The starting design was a 63-residue minibinder that laid two helices across the β-sheet of its target, a nuclear transport factor 2 family protein from Actinomycetospora. Nothing was measured in the lab, so the structures and the verdict on each mutation are all computed.

Target sequence: MAHPNEQHVRDLYAAMARRDGRALAKALGPDTRWVVAGRGKLAGTYVGPDAIFDFWRRVAEESGGGLRLSLRDVLANDSRAVALVDVVGTRGEKTLEAPQLVVFEFDRGRVGEARFVYEDQAAYDAFWA

Starting binder: SVEEYLSMTAEELAEEIRRNPGAPDVIVDELADAIEEGDPAITFESLADKKARLKEALEAVNQ

Backbone model:
């Protein structure tokens, strides 16, 4: 039997794929932290729904809408989840095809933190340079 | 430890879960910690393999 927080993460990625801002806003709390690793221009910590929506807007602008995220699978318990995400993207002449791992922390039924970890950090840094 | 969980077969995981029903929750926490620490044993492929074994173990326990 899959943990309910597995479905919560699947719903989040589905909402991102269909650009459902209302569903995304419901998944976030006022202090949710979006922790983006690396040395790329979008790296940093984004706090709260407004900053996180600005982050997603900048991702779309910088990639010309050419970035695709596919949730392959997720494991979860009451407080945390680990997501396995395939990433394919283009940005001008650059391409990215590399997985990411995402650690989610939940707070009172909402995402409290998402921390992105890349197996190939250099590829991500180059893509977002 | 995460290394112990990564080495278990689905049958070994099922036995662990029968003895300690909280084991699946601990496994998630240990995997998350290892990922954030950058443990080289944790890769996309090794995690995918372990999720499949955990699913099989949970099905066996519920049988």
């Amino acid at each position: 039997m899959a943990h309910p927080n597995e479905q919560h993460v699947r719903d989040l990625y589905a909402a991102m794929a269909r650009r459902d801002g209302r569903a995304l806003a419901k998944a976030l709390g006022p202090d949710t932290r979006w922790v983006v690793a690396g040395r790329g221009k979008l790296a940093g910590t984004y706090v709260g729904p407004d900053a996180i929506f600005d982050f997603w807007r900048r991702v779309a602008e910088e990639s010309g809408g050419g970035l695709r995220l596919s949730l392959r699978d997720v494991l979860a318990n009451d407080s945390r989840a680990v997501a396995l995400v395939d990433v394919v993207g283009t940005r001008g002449e650059k391409t990215l095809e590399a997985p990411q791992l995402v650690v989610f922390e939940f707070d009172r039924g909402r995402v409290g933190e998402a921390r992105f970890v890349y197996e190939d950090q250099a590829a991500y840094d180059a893509f977002w340079a | 430890s995460v290394e112990e969980y990564l080495s278990m077969t689905a049958e070994e995981l099922a036995e662990e879960i029968r003895r300690n029903p909280g084991a699946p929750d601990v496994i998630v926490d240990e995997l998350a910690d290892a990922i954030e620490e950058g443990d080289p044993a944790i890769t996309f492929e090794s995690l995918a393999d372990k999720k499949a074994r955990l699913k099989e173990a949970l099905e066996a326990v519920n049988q």

Along the binder's third helix, D25 and D29 hydrogen-bonded to the target's N77, V28 rested on L75, A76 and N77, and I35 covered a hydrophobic patch of V82, L101, V103 and V117. Binder D33 and E36 formed salt bridges with target R80, and E36 also paired with R115. From the fourth helix, F44 and L47 lay over the target's L84 and L101, while K51 paired with its E6 and D73.

The first mutant, V28→L, was predicted to improve binding. The leucine kept the valine's contacts with target L75, A76 and N77 and also reached V82, probably filling this largely nonpolar spot better. Although binder E36 lost its salt bridge to R115, the mutant became the incumbent, the design to beat.

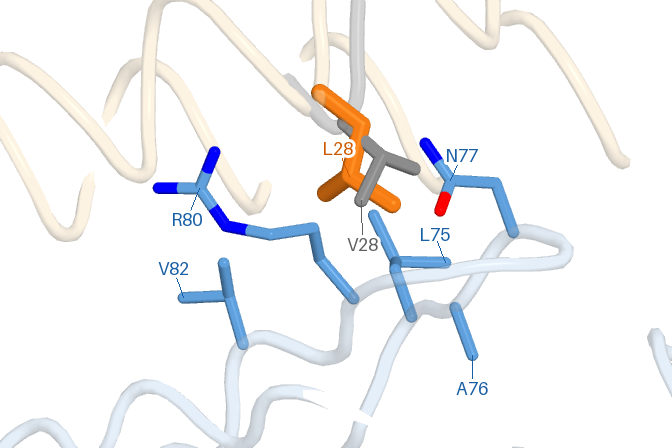
V28→L beside target L75, A76, N77 and V82, with the old side chain gray, the new one orange and target residues blue. Only one of the repeated predictions is pictured each time, with dashes for its possible hydrogen bonds; the text counts only contacts that most of the models share.

With V26→M, L28→F and I35→V introduced, binding was expected to weaken, and the incumbent stayed. The phenylalanine added target R80 and A81 to the leucine's neighbors, V35 kept the isoleucine's partners, and position 26 had no lasting contact either way. These contacts did not explain the decline.

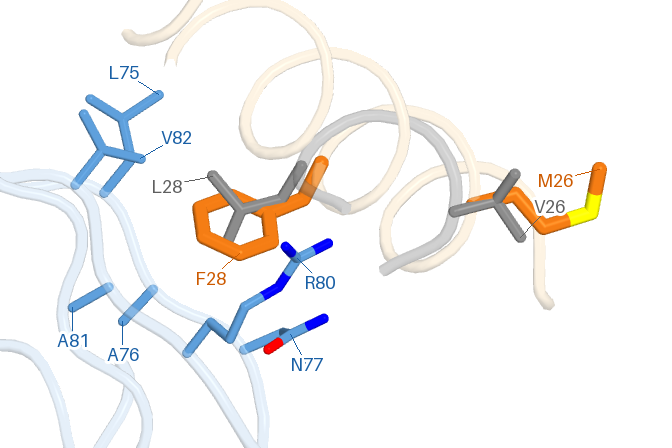
L28→F and V26→M, with target L75, N77, R80, A81 and V82.

A32→G, E36→P and L58→I appeared to compromise predicted binding severely, leaving no reliable placement for the binder. A32 had touched target V103, E36 had paired with R80, and L58 had only grazed L75. Glycine and proline both tend to destabilize helices, so the third helix may have suffered along with its contacts.

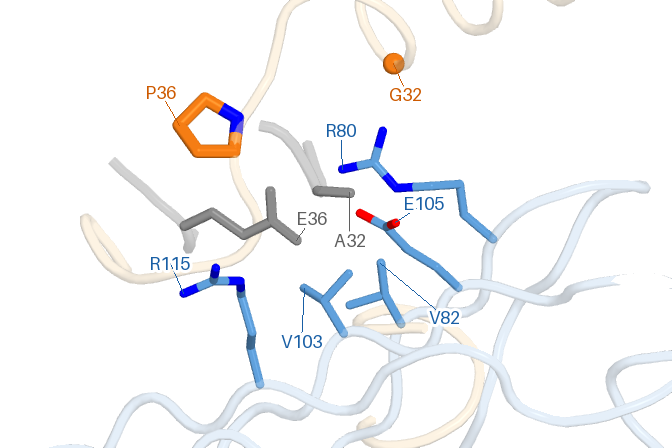
E36→P and A32→G laid onto the earlier pose, near target R80, V103 and R115.

What L31→F with F44→L did to modelled binding was essentially nothing. Position 31 lost its faint touch on target V82. The smaller L44 kept L84 and P99 and traded several other contacts for R72, V85 and a backbone hydrogen bond to E119, while binder E45 gained a salt bridge to R72. Gains and losses may have cancelled, and neither mutation was kept.

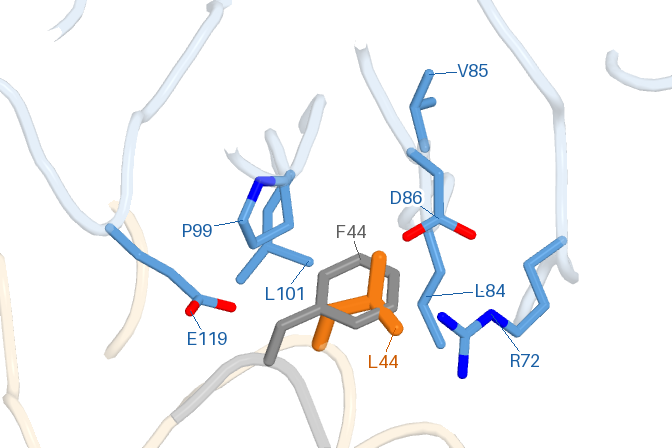
F44→L, with the old binder laid onto the new pose, among target R72, L84, P99 and E119.

Introducing D29→T, E36→Y and L58→G was predicted to weaken binding sharply, and the complex could not be modelled with confidence. Two acids that had engaged target N77 and R80 were gone, and a glycine now sat in the fourth helix. Any of these could have contributed.

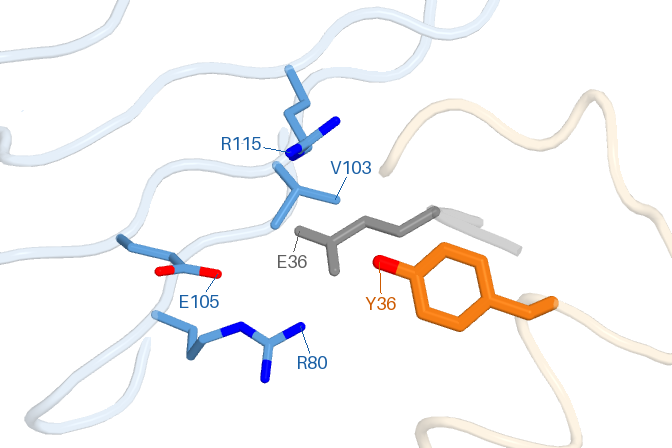
E36→Y laid onto the earlier pose, near target R80, V103, E105 and R115.

L28→G with D29→N appeared to cost a great deal of predicted binding, again with no dependable pose. Glycine removed the side chain that had covered target L75, A76, N77 and V82, which seemed the likelier cause, although the change to N77's hydrogen-bond partner at 29 was not tested separately.

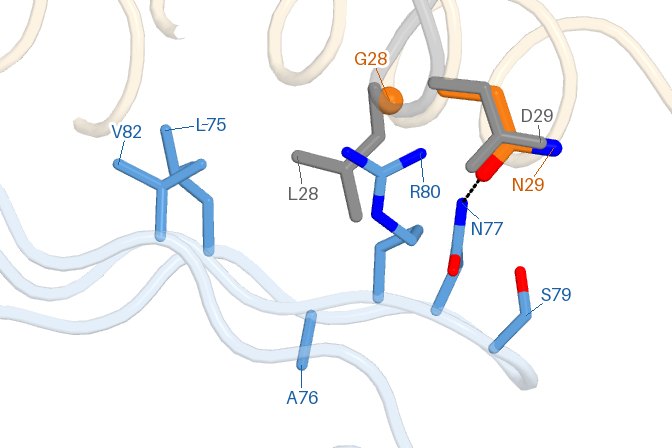
L28→G and D29→N, beside target L75, A76, N77 and V82.

The computed effect of I35→V, I42→V and F44→V was to improve binding. V35 held the same target residues, L101, V103 and V117, and V42 just brushed L101. V44 met R72, L84, P99 and L101, with its backbone hydrogen-bonded to E119. Binder T43, E45 and L47 gained contacts with E119, R72 and L84, respectively. Losing the ring may have let the fourth helix settle, but similar gains had accompanied L44 without benefit, so the cause stayed uncertain. All three mutations passed into the new incumbent.

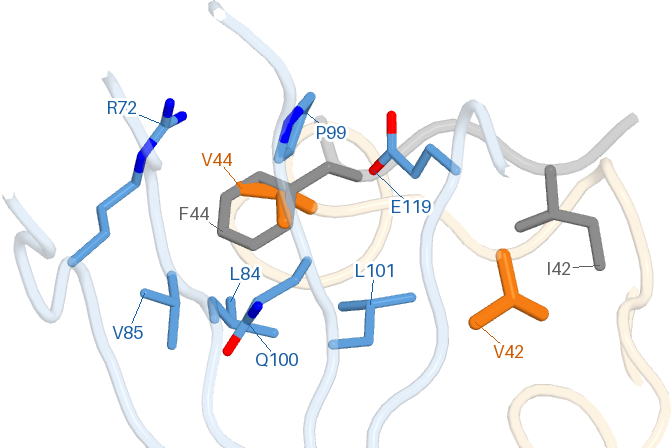
F44→V and I42→V, with the old binder laid onto the new pose, by target L84, P99, L101 and E119.

Once A48→L and K50→Y were introduced, binding was predicted to improve greatly. The alanine had scarcely reached target R72 and L84, whereas the leucine nestled against both and D73. The lysine had made no lasting contact, whereas the tyrosine lay against L75. Both plausibly buried more of the sheet, and the pair was carried forward in the next incumbent.

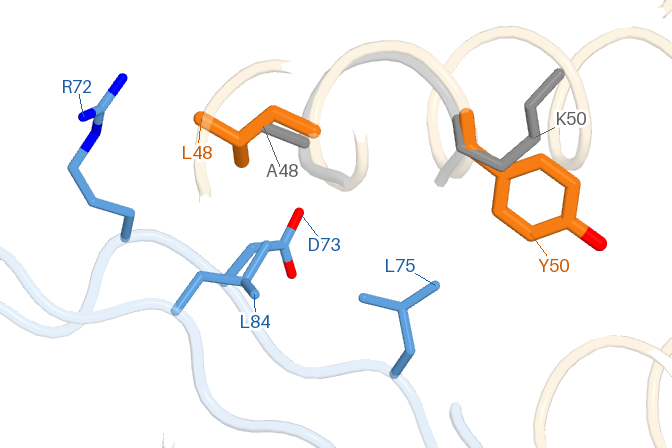
A48→L and K50→Y against target R72, D73, L75 and L84.

D25→N with T43→Y appeared to compromise modelled binding badly. N25 reproduced the aspartate's contacts with target N77, but Y43 gave up the threonine's contact with E119 and only skimmed L101. Binder V44 lost its hydrogen bond to E119, and E45 and L48 both lost R72. The bulky tyrosine may have displaced the start of the fourth helix, though the lost charge at 25 could also have mattered.

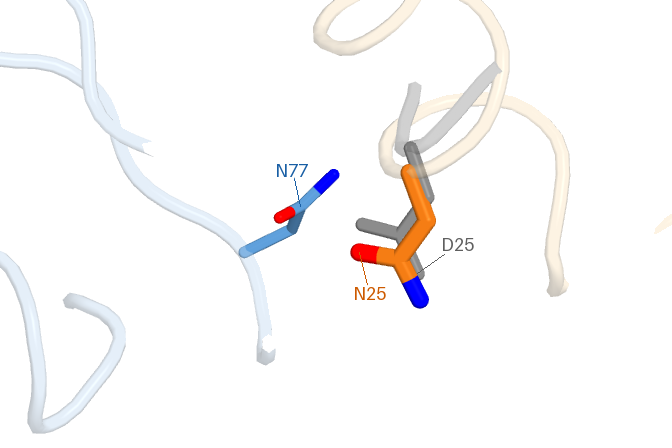
D25→N beside target N77.

D33→Y made essentially no difference to predicted binding and was not kept. The tyrosine found no stable partner, and target R80 lost its salt bridges to binder D33 and E36 while gaining one to D29. The arginine seemed able to make do with another nearby acid.

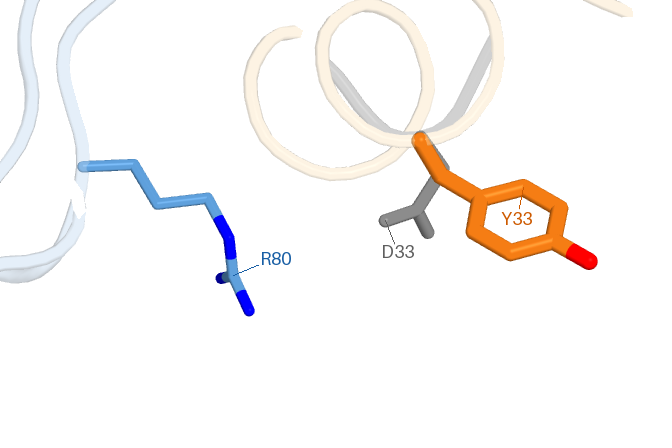
D33→Y near target R80.

With V35→R, V44→W and K51→Y in the binder, binding was expected to fall steeply, and no trustworthy pose emerged. The mutations put a charge where valine had covered target L101, V103 and V117, placed a large ring at the site beside L84 and P99, and removed the lysine that had paired with E6 and D73. Each was a plausible liability.

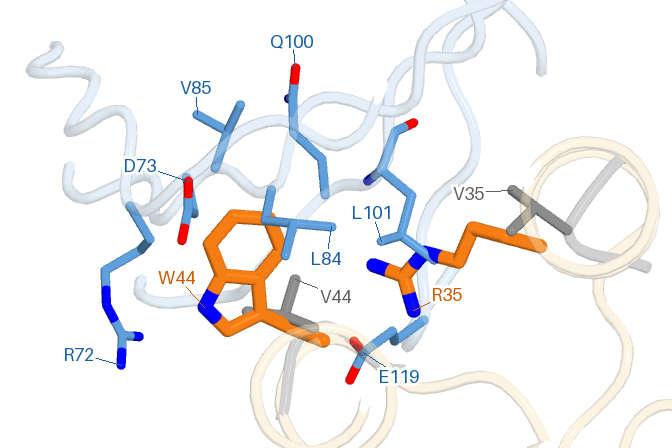
V44→W and V35→R laid onto the earlier pose, near target L84, L101 and E119.

L48→A with K51→V appeared to reduce predicted binding. Alanine again fell short of solid contact with target R72 and L84. V51 still touched L75 but lost the salt bridges to E6 and D73 and the hydrogen bond to V74's backbone. Removing the positive charge near target R10 evidently did not make up for these losses.

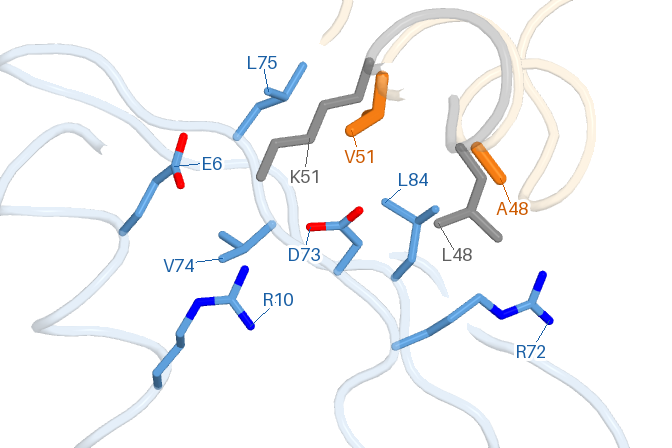
K51→V and L48→A, with target E6, R10, R72, D73, L75 and L84.

What V35→L, T43→R and L47→F did to computed binding was reduce it. L35 added target V82, and F47 spread from L84 onto V74, L75, V82 and L101, while R43 kept only a slight touch on E119. Meanwhile binder E45 lost its salt bridge to R72, and L48 came away from R72 and D73. The extra bulk may have pushed the helix off that edge of the sheet.

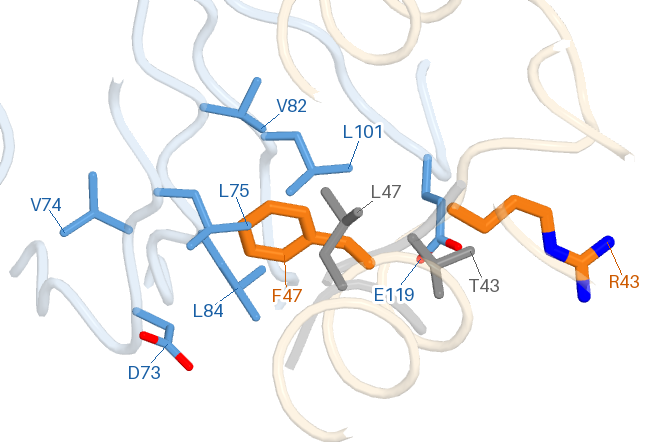
L47→F and T43→R, with target L75, V82, L84, L101 and E119.

After E45→D, binding was expected to stay about the same, and the incumbent stood. The shorter acid hardly reached target R72, suggesting that the glutamate's salt bridge contributed little.

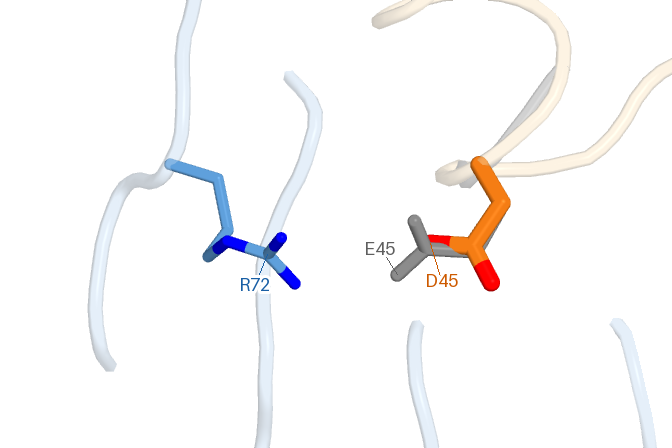
E45→D beside target R72.

D29→Y, A32→Y and L48→W appeared to weaken binding in the prediction. Y29 exchanged the hydrogen bond to target N77 for one to S79, and binder D25 lost its own bond to N77. Y32 spread from R80 across to F104, a surface the alanine had at most grazed, and W48 met the same residues as the leucine. The wider coverage may not have repaid the looser hold on N77.

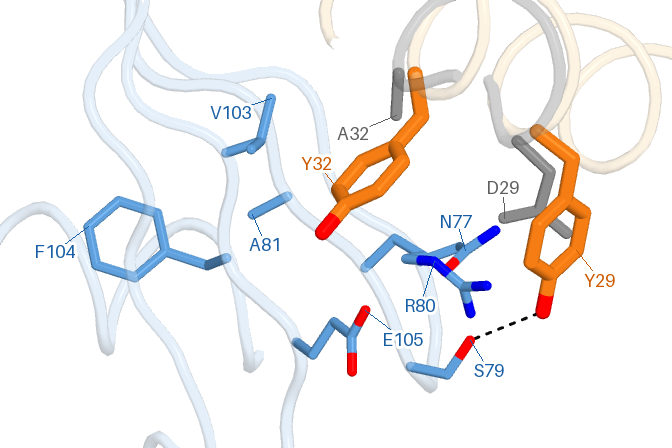
A32→Y and D29→Y among target N77, S79, R80, V103 and F104.

The predicted effect of T43→S with R53→K was negligible, and neither was adopted. Serine retained only faint contact with target E119 and L101, and position 53 had no steady partner before or after. The threonine's fuller contact therefore seemed dispensable.

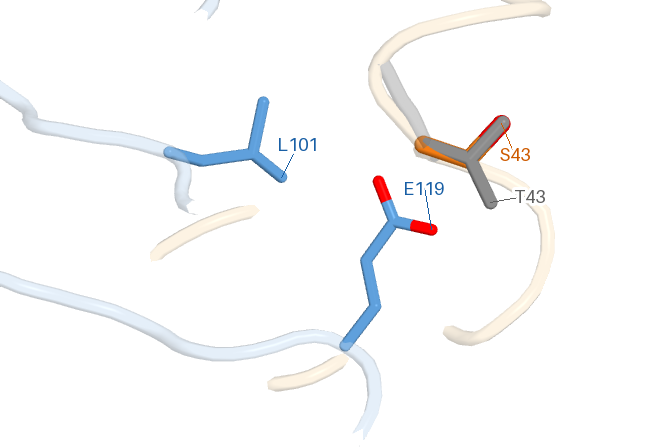
T43→S near target L101 and E119.

The best design overall carried V28→L, I35→V, I42→V, F44→V, A48→L and K50→Y. It had a confidently modelled interface and was predicted to bind far better than the start.

Final binder: SVEEYLSMTAEELAEEIRRNPGAPDVILDELADAVEEGDPAVTVESLLDYKARLKEALEAVNQ

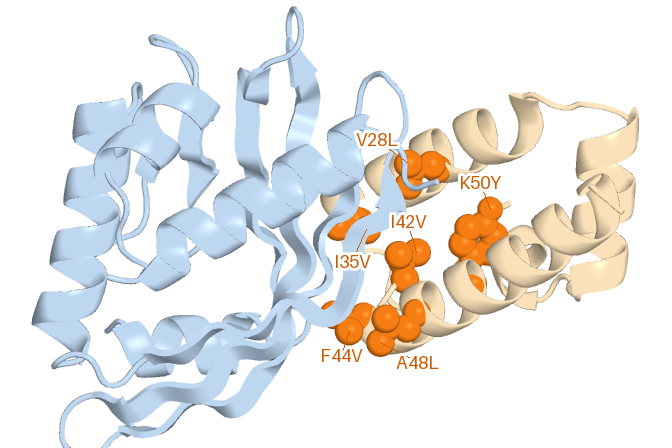
The final complex, with the target pale blue, the binder pale orange and the side chains changed from the start as orange spheres.

Taken together, the predictions favored modest aliphatic side chains over the target's sheet: leucine at binder position 28 by L75 and A76, valine at 35 over L101, V103 and V117, and valine at 44 with leucines at 47 and 48 around L84. Tyrosine suited position 50, beside target L75. Around that core, the favored designs kept binder D25 and D29 at target N77, an acid within reach of R80, K51 between E6 and D73, and a small residue at 43, whereas the salt bridges from D33 and E45 were individually expendable. Only the gain at 28 was isolated, and the other improvements came in groups. On the same grouped evidence, the predictions argued against glycine or proline within the contacting helices, charge on the hydrophobic patch, and extra bulk that loosened the hold on target N77 or R72.